# Shaping a minibinder against a TlpA family reductase

The target is a TlpA family protein disulfide reductase from Pseudomonadota: MLRKILLIAALFFAATAQAQVRTGQAVPPFDTKLLDGKALGAEALKGKVLLVVFWASWCPTCQKELPQLQALYEKHRDKGFEILGLSIDADRFTVEEFWKDHDYAFPVALRAPAHAQVFGPIKAIPALYLVDRKGVLRFARIGGIGKDKLEAQLLPLL

The starting design is a 90-residue minibinder: NHISPALAGKVFLKMLQALVEFEDNLLESGSLTVVVPVEDDRGRISPVPVRMVYDPKRGIYILTEEYQGYAFTLIVDRETGEQRKSRRRL

A model of the two together, with the target as the first chain:
């Protein structure tokens, strides 16, 4: 009886300890359902430098960062740079309205369970993860970073 | 609607816990938002955003949260850890 209880507790604890990719580790592949209903899968991202940004429409720091991300996207997208915006907003229509009002061009979706399995529970935003062409996490940041510092991380990977 | 003293204390505690967890990130970035779970007096848990800013000129952390019709402010001195708490009805 005690062994079974301890074994169950150990399995539960081990499952909760499984989470976040760290800098220098391969990012497990994931699929994303974009706001427009299209799928963005691991195959479409293969060979690209990917910035994953967790954000919300009600986040002031995020609102300051997004135009700077748009500028980097426009500058570098033809070099194999991709951005995926993952909103932690509860309501997709809020995100759709926000995106339309700001005319942002990079892919956007609601955060899904698959993203939490890869990046862990995201409690603090903005959260940025920069993944190289081989799928390795090269840079992570919680909080704002600004265009110039982010570009300095990005350029060596392009 | 009034927030009980116990619930208000829980809100400030959650704000402080968020600061402790993300202090290094806040110092590096200057600002971020942390979503914290707050349990009300009836056992309902809500995800509540805590906005956090570091003011280097004053050496203070400024945390703000809106919950149940109140704006909560927690100011923490970085060097001493002294806290100032306030809330205002919205």
């Amino acid at each position: 009886m005690l062994r079974k209880i301890l074994l169950i507790a150990a399995l539960f604890f081990a499952a909760t300890a499984q989470a976040q990719v760290r800098t220098g580790q391969a990012v497990p592949p994931f699929d994303t359902k974009l706001l427009d209903g299209k799928a963005l899968g691991a195959e479409a991202l293969k060979g690209k430098v990917l910035l994953v940004v967790f954000w919300a429409s009600w986040c002031p720091t995020c609102q300051k960062e997004l135009p700077q991300l748009q500028a980097l996207y426009e500058k570098h997208r033809d070099k194999g740079f991709e951005i995926l915006g993952l909103s932690i907003d509860a309501d997709r229509f809020t995100v759709e309205e926000f995106w339309k009002d700001h005319d942002y061009a990079f892919p956007v979706a609601l955060r899904a369970p698959a993203h939490a399995q890869v990046f862990g529970p995201i409690k603090a935003i903005p959260a940025l993860y920069l993944v190289d062409r081989k799928g390795v996490l090269r840079f992570a940041r919680i909080g704002g970073i600004g265009k110039d510092k982010l570009e300095a991380q990005l350029l060596p990977l392009l | 609607n009034h927030i009980s003293p116990a619930l208000a204390g829980k809100v400030f505690l959650k704000m402080l816990q968020a600061l402790v967890e993300f202090e290094d990130n806040l110092l590096e970035s200057g600002s971020l938002t942390v979503v914290v779970p707050v349990e009300d007096d009836r056992g309902r848990i809500s995800p509540v955003p805590v906005r956090m800013v570091y003011d280097p000129k004053r050496g203070i952390y400024i945390l703000t949260e809106e919950y149940q019709g109140y704006a909560f402010t927690l100011i923490v001195d970085r060097e001493t850890g002294e806290q100032r708490k306030s809330r205002r009805r919205l």

The binder's first helix lies against target Lys123, Ala124 and the stretch from Arg141 to Gly144. Its first strand makes backbone hydrogen bonds with target Lys123 and Ile125, and its sheet reaches target Trp58, Pro60 and Thr61. All structures and outcomes here are computed, with no binding measurements behind them. Each trial alters the running best, initially the starting design, and is compared with it.

## Helix 1 and target Ile142

Trial 1 changes binder asparagine 25, which rests against target Ile142, to aspartate. The design ranks about level, and the running best stays. Asp25 keeps the contact, suggesting that a negative charge is tolerated when the shape is preserved.

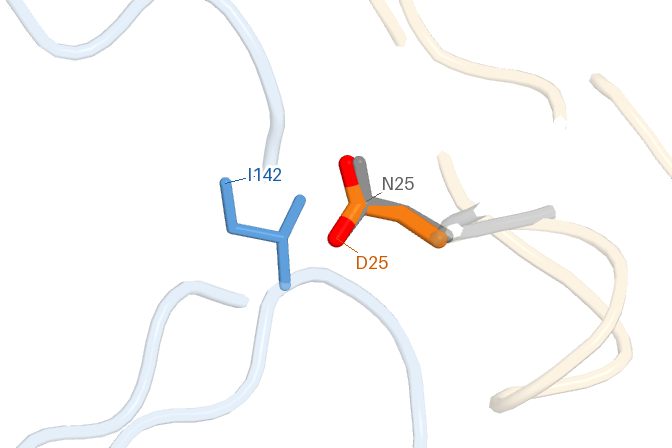
Asparagine 25 to aspartate beside target Ile142, with the old side chain gray, the new one orange and target residues blue. Each close-up shows one of several predicted models, with close polar atoms joined by dashes; the text goes by what most predictions agree on, which may be fewer bonds.

Trial 2 changes binder phenylalanine 22 to tryptophan, asparagine 25 to glutamine and serine 31 to alanine. Phe22 touches target Lys123, Ala124 and Ile142, Asn25 shares that isoleucine, and Ser31 hydrogen-bonds to target Thr61. The variant ranks far lower. Trp22 loses target Lys123, as does binder Glu21, and Ala31 trades the threonine for a backbone bond to target Gly144. Binder Val20 gains target Leu6. The larger side chains may reseat the helix, but no change is isolated.

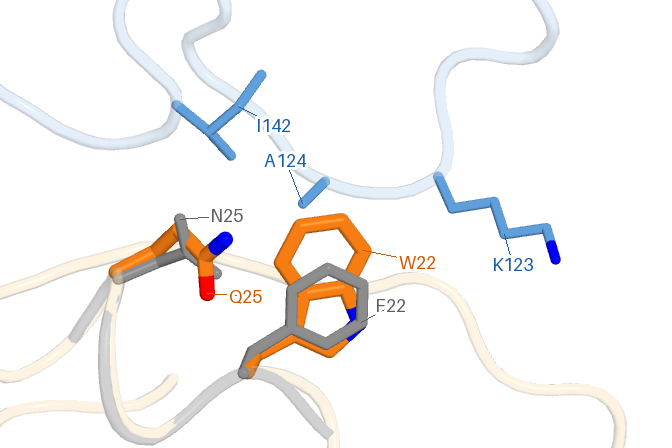
Phenylalanine 22 to tryptophan and asparagine 25 to glutamine near target Lys123, Ala124 and Ile142.

In trial 3, binder asparagine 25, on target Ile142, goes to tyrosine. Predicted binding is much worse. Tyr25 still touches the isoleucine but binder Phe22 no longer does, so the new ring may displace its neighbor.

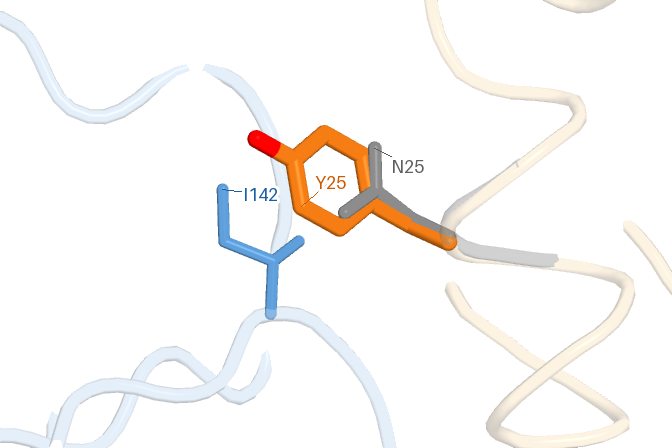
Asparagine 25 to tyrosine beside target Ile142.

Trial 4 changes binder asparagine 25 to leucine at the same contact with target Ile142. This ranks far lower, with no dependable model of the complex. Leucine seems a natural partner for isoleucine, but this position may need some polarity.

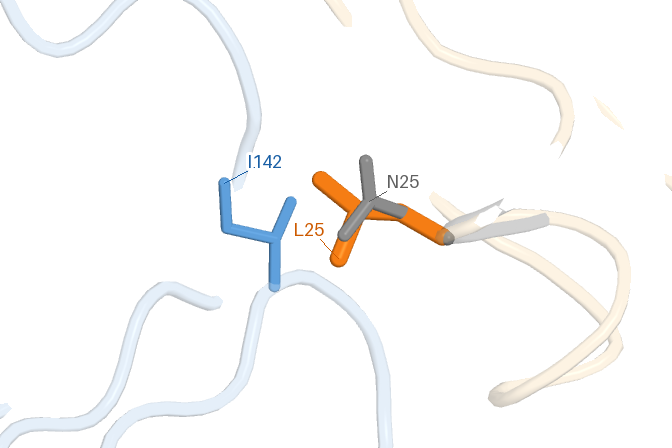
Asparagine 25 to leucine, laid onto the earlier pose beside target Ile142.

Trial 5 changes binder glutamate 21 to alanine, glutamate 28 to lysine and proline 49 to arginine. The glutamates form salt bridges with target Lys123 and Arg141, respectively, and the proline lies on target Trp58. The design is predicted to bind far worse. Ala21 has no lasting contact and Lys28 only grazes the target arginine, while Arg49 still meets the tryptophan. Losing both bridges and placing like charges together probably contribute.

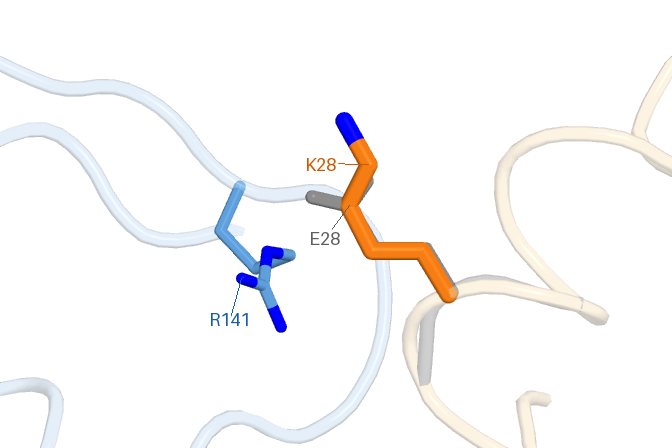
Glutamate 28 to lysine beside target Arg141.

## Strand 1 and the adjoining helix

Trial 6 changes binder threonine 33, whose backbone bonds to target Ile125, to phenylalanine. It ranks lower. Phe33 keeps that bond and adds target Trp58, Cys59 and Pro60, and binder Glu28 gains a backbone hydrogen bond to target Arg141. However, binder Arg51 loses target Pro60. The ring may crowd this surface, a reminder that added contacts need not improve a design.

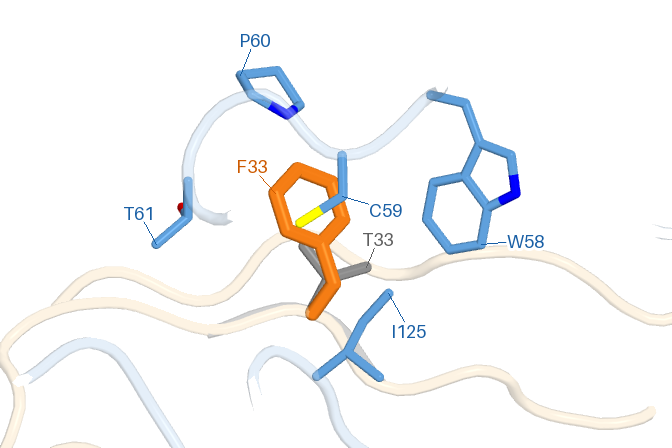
Threonine 33 to phenylalanine among target Trp58, Cys59, Pro60, Thr61 and Ile125.

Trial 7 changes binder serine 29 to lysine, leucine 32 to phenylalanine and valine 35 to tyrosine. Ser29 sits on target Gly143 and Gly144, and Leu32 on target Ile142 and Gly143. Val35 touches target Trp58 and bonds to the backbone of target Lys123. The ranking falls steeply, and the binder's placement becomes uncertain. Glycines let a partner approach closely, so added bulk may not fit.

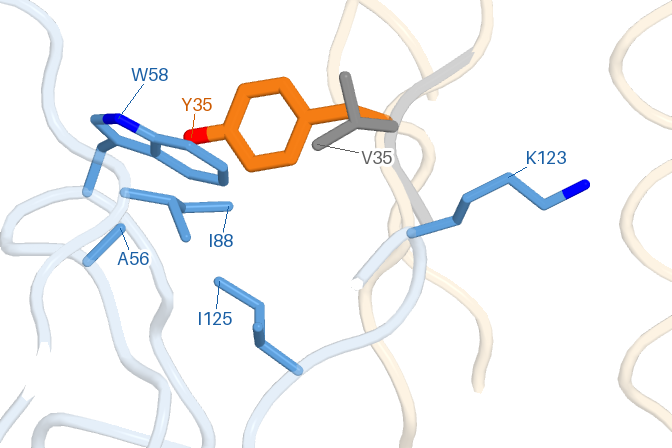
Valine 35 to tyrosine, laid onto the earlier pose near target Trp58, Ile88 and Lys123.

In trial 8, binder glutamate 21 goes to tyrosine, asparagine 25 to methionine and leucine 32 to valine. The first pairs with target Lys123, and the other two share target Ile142. The result ranks much lower and yields no reliable pose. Met25 recalls the nonpolar leucine of trial 4, though the other changes could also matter.

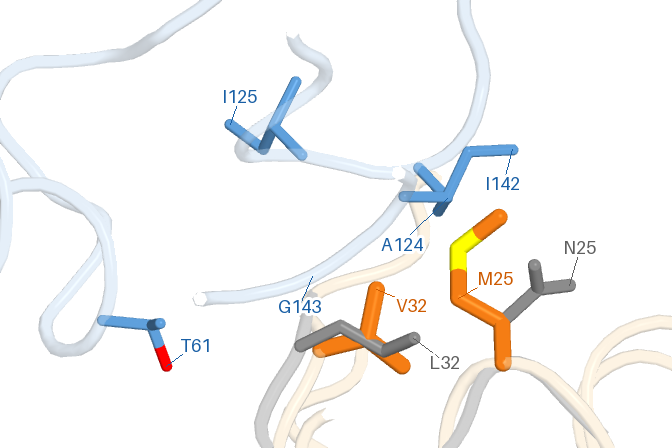
Leucine 32 to valine and asparagine 25 to methionine, laid onto the earlier pose near target Ile142 and Gly143.

Trial 9 changes binder serine 31, hydrogen-bonded to target Thr61, to asparagine. The variant is predicted to bind worse. Asn31 keeps a hydrogen bond and also presses against the threonine. The contacts do not explain the decline, although the shorter serine may fit more easily.

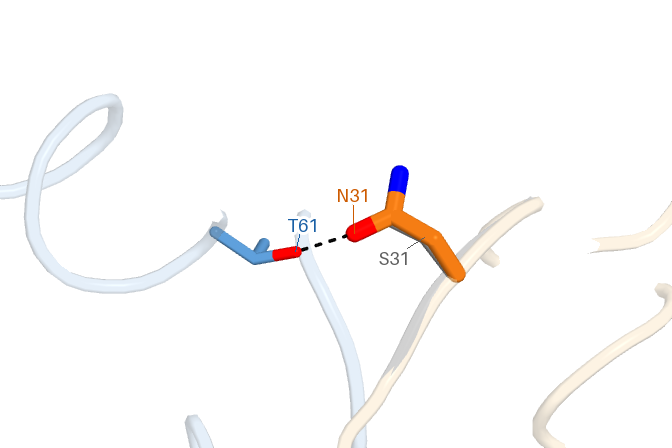
Serine 31 to asparagine beside target Thr61.

Trial 10 changes binder asparagine 25, against target Ile142, to tryptophan. It ranks lower, though less severely than tyrosine or leucine. Trp25 touches target Arg141 as well as Ile142, which may partly offset the loss of a small polar residue. Size alone cannot explain this position's preferences.

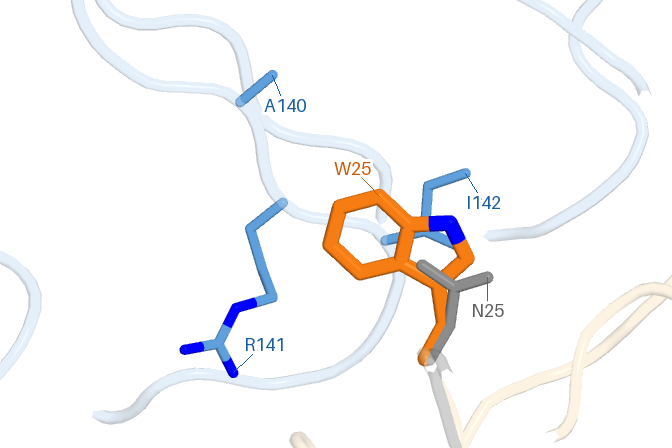
Asparagine 25 to tryptophan near target Ala140, Arg141 and Ile142.

Trial 11 changes binder serine 29 to lysine, leucine 32 to valine and valine 35 to leucine. Between them, the originals cover target Ile142, Gly143, Gly144, Trp58 and Lys123. Predicted binding is far worse, and no trustworthy arrangement emerges. Lys29 recurs from trial 7, making it a suspect, but it is never tested alone.

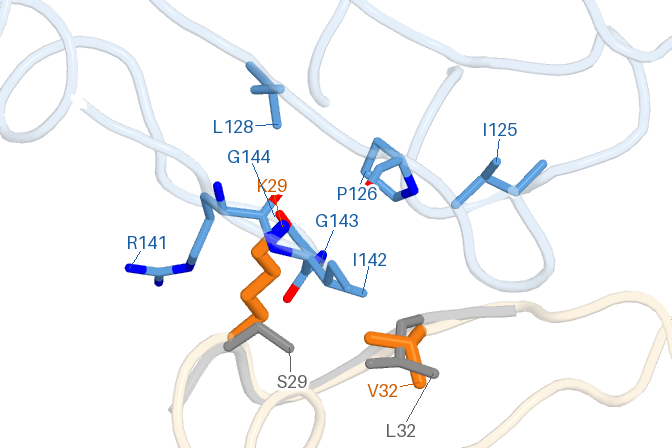
Serine 29 to lysine and leucine 32 to valine, laid onto the earlier pose near target Ile142, Gly143 and Gly144.

Trial 12 changes binder phenylalanine 22 to tryptophan, asparagine 25 to isoleucine and valine 35 to tyrosine. The first two share target Ile142, while the valine meets target Trp58 and Lys123. This design ranks far lower and cannot be placed with confidence. Enlarging both helix and strand side chains may prevent them from seating together.

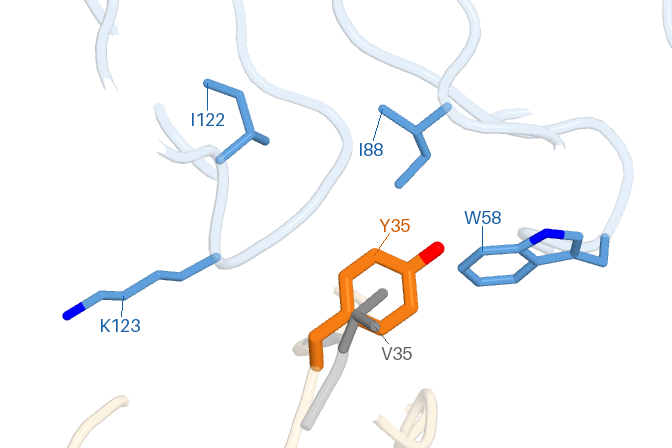
Valine 35 to tyrosine near target Trp58, Ile88, Ile122 and Lys123.

Trial 13 changes only binder valine 35, on target Trp58 and Lys123, to threonine. The ranking drops. Thr35 keeps the backbone bond to the lysine but loses the tryptophan. Threonine is shaped like valine, with a hydroxyl replacing a methyl, so the nonpolar contact probably matters.

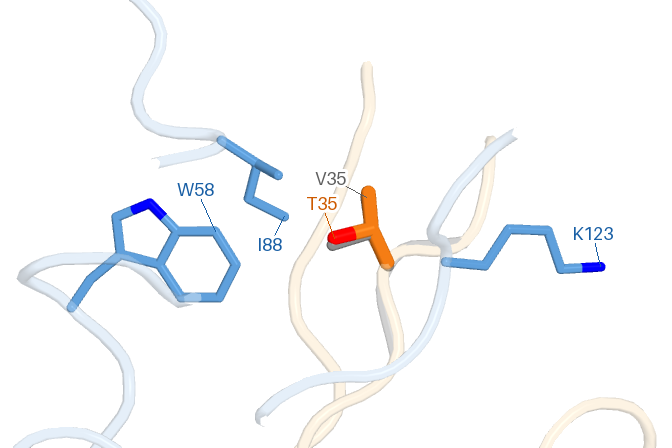
Valine 35 to threonine near target Trp58, Ile88 and Lys123.

## Around target Pro60, Trp58 and Lys123

Trial 14 changes binder arginine 51, which lies against target Pro60 from the second strand, to tyrosine. The design ranks higher and becomes the running best. Tyr51 has the same partner. Aromatic rings stack well on proline, so tyrosine probably offers a better surface than flexible, charged arginine.

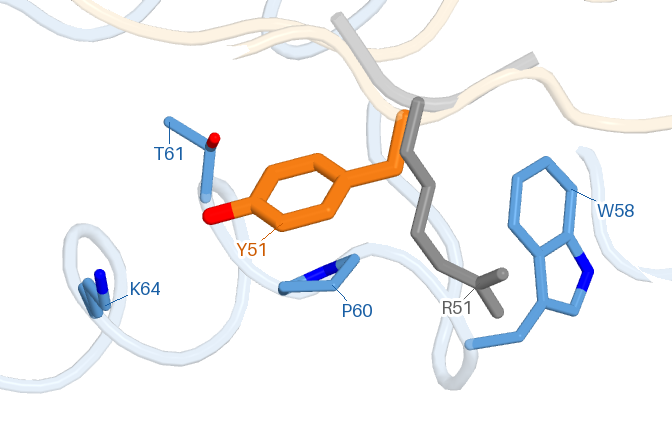
Arginine 51 to tyrosine near target Trp58, Pro60, Thr61 and Lys64.

Trial 15 changes binder phenylalanine 22 to tyrosine, threonine 33 to serine and glutamate 65 to alanine. In the running best, Phe22 touches target Ala124 and Ile142, Thr33 touches target Trp58 and bonds to Ile125, and Glu65 has no regular partner on the target. The variant is predicted to bind better, and all three changes carry forward. Their own contacts stay the same, but binder Val20 gains target Leu6, and binder Val34 gains target Lys123 and Ala124. The smaller serine may let the strand settle closer, although the credit cannot be divided.

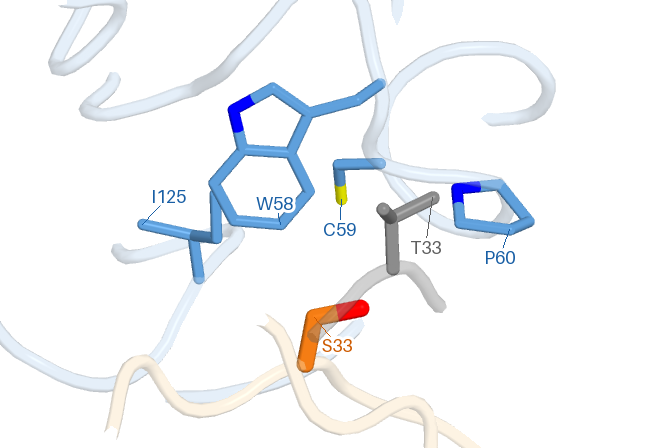
Threonine 33 to serine among target Trp58, Cys59, Pro60 and Ile125.

Trial 16 changes binder glutamate 21, salt-bridged to target Lys123, to leucine. The ranking hardly moves, and the running best stays. Leu21 finds no stable partner, the binder shifts, and its Val34 loses the lysine. The bridge appears dispensable here, perhaps because water competes for exposed charges.

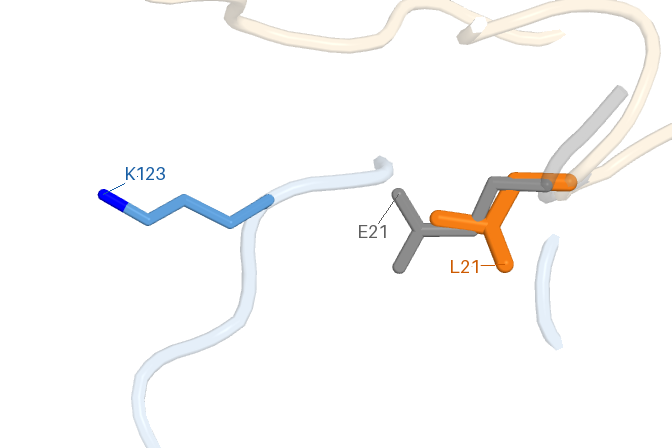
Glutamate 21 to leucine beside target Lys123.

Trial 17 changes binder glutamate 23 to tyrosine, serine 33 to glutamine and valine 35 to serine. Glu23 has no consistent target contact, while the other two touch target Trp58 and bond to the target backbone. The design ranks much lower. Tyr23 finds no partner and both backbone bonds survive, but Ser35 loses the tryptophan. The binder moves, and its Val20 and Val34 lose their contacts. As in trial 13, a polar residue at position 35 probably contributes.

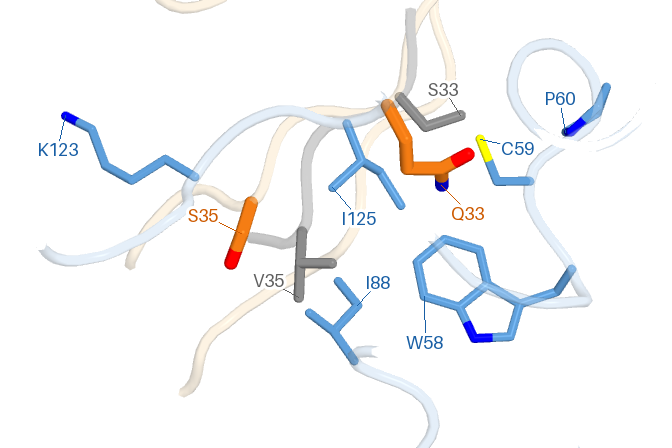
Serine 33 to glutamine and valine 35 to serine near target Trp58, Lys123 and Ile125.

Trial 18 changes binder tyrosine 22 to glutamate, serine 33 to tryptophan and proline 49 to tryptophan. Tyr22 covers target Ala124 and Ile142, and the other two flank target Trp58. Binding is predicted to be far worse, with no credible pose. A charge on a nonpolar patch and crowding around the target tryptophan are both plausible causes.

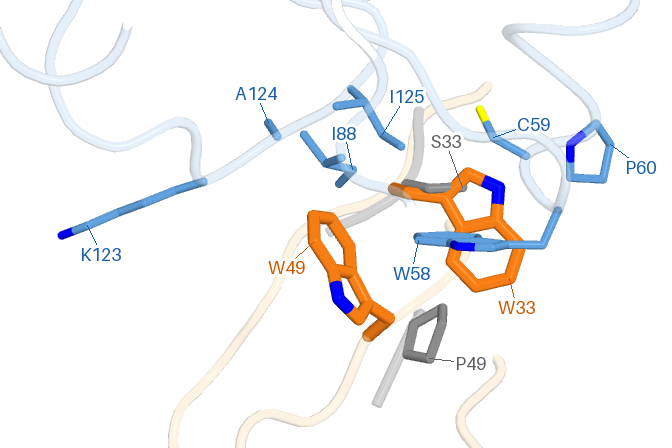
Serine 33 to tryptophan and proline 49 to tryptophan near target Trp58, Pro60 and Ile125.

## The whole interface

The best design overall comes from trial 15. It carries Tyr22, Ser33, Tyr51 and Ala65, ranks far higher than the start and has a confidently predicted interface.

Its sequence is: NHISPALAGKVFLKMLQALVEYEDNLLESGSLSVVVPVEDDRGRISPVPVYMVYDPKRGIYILTAEYQGYAFTLIVDRETGEQRKSRRRL

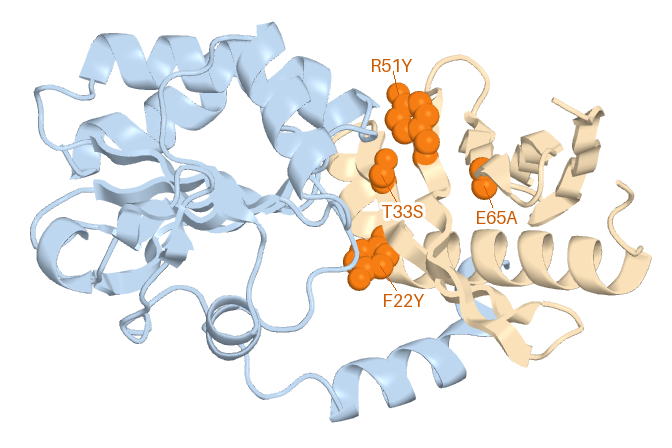
The final complex, with the target pale blue, the binder pale orange and side chains that differ from the start as orange spheres.

The predictions favor a binder strand that pairs with the backbone of target Lys123 and Ile125. Along it, they favor serine at 31 for target Thr61, a small residue at 33 and nonpolar valine at 35 against target Trp58. Binder Pro49 shares that tryptophan, and tyrosine at 51 on target Pro60 is the one gain traced to a single change.

On the binder helix, they favor phenylalanine or tyrosine at 22 over target Ala124 and Ile142, and asparagine or aspartate at 25. Binder Glu28 facing target Arg141, and Ser29 and Leu32 by the target glycines, seem worth keeping, though each was changed only in combination. Binder Val20 and Asp24 extend the final interface to target Leu2, Arg3 and Leu6, while the Glu21 salt bridge looks optional.

The predictions disfavor nonpolar or aromatic residues at binder position 25, larger side chains at 31 and 33, and polar ones at 35.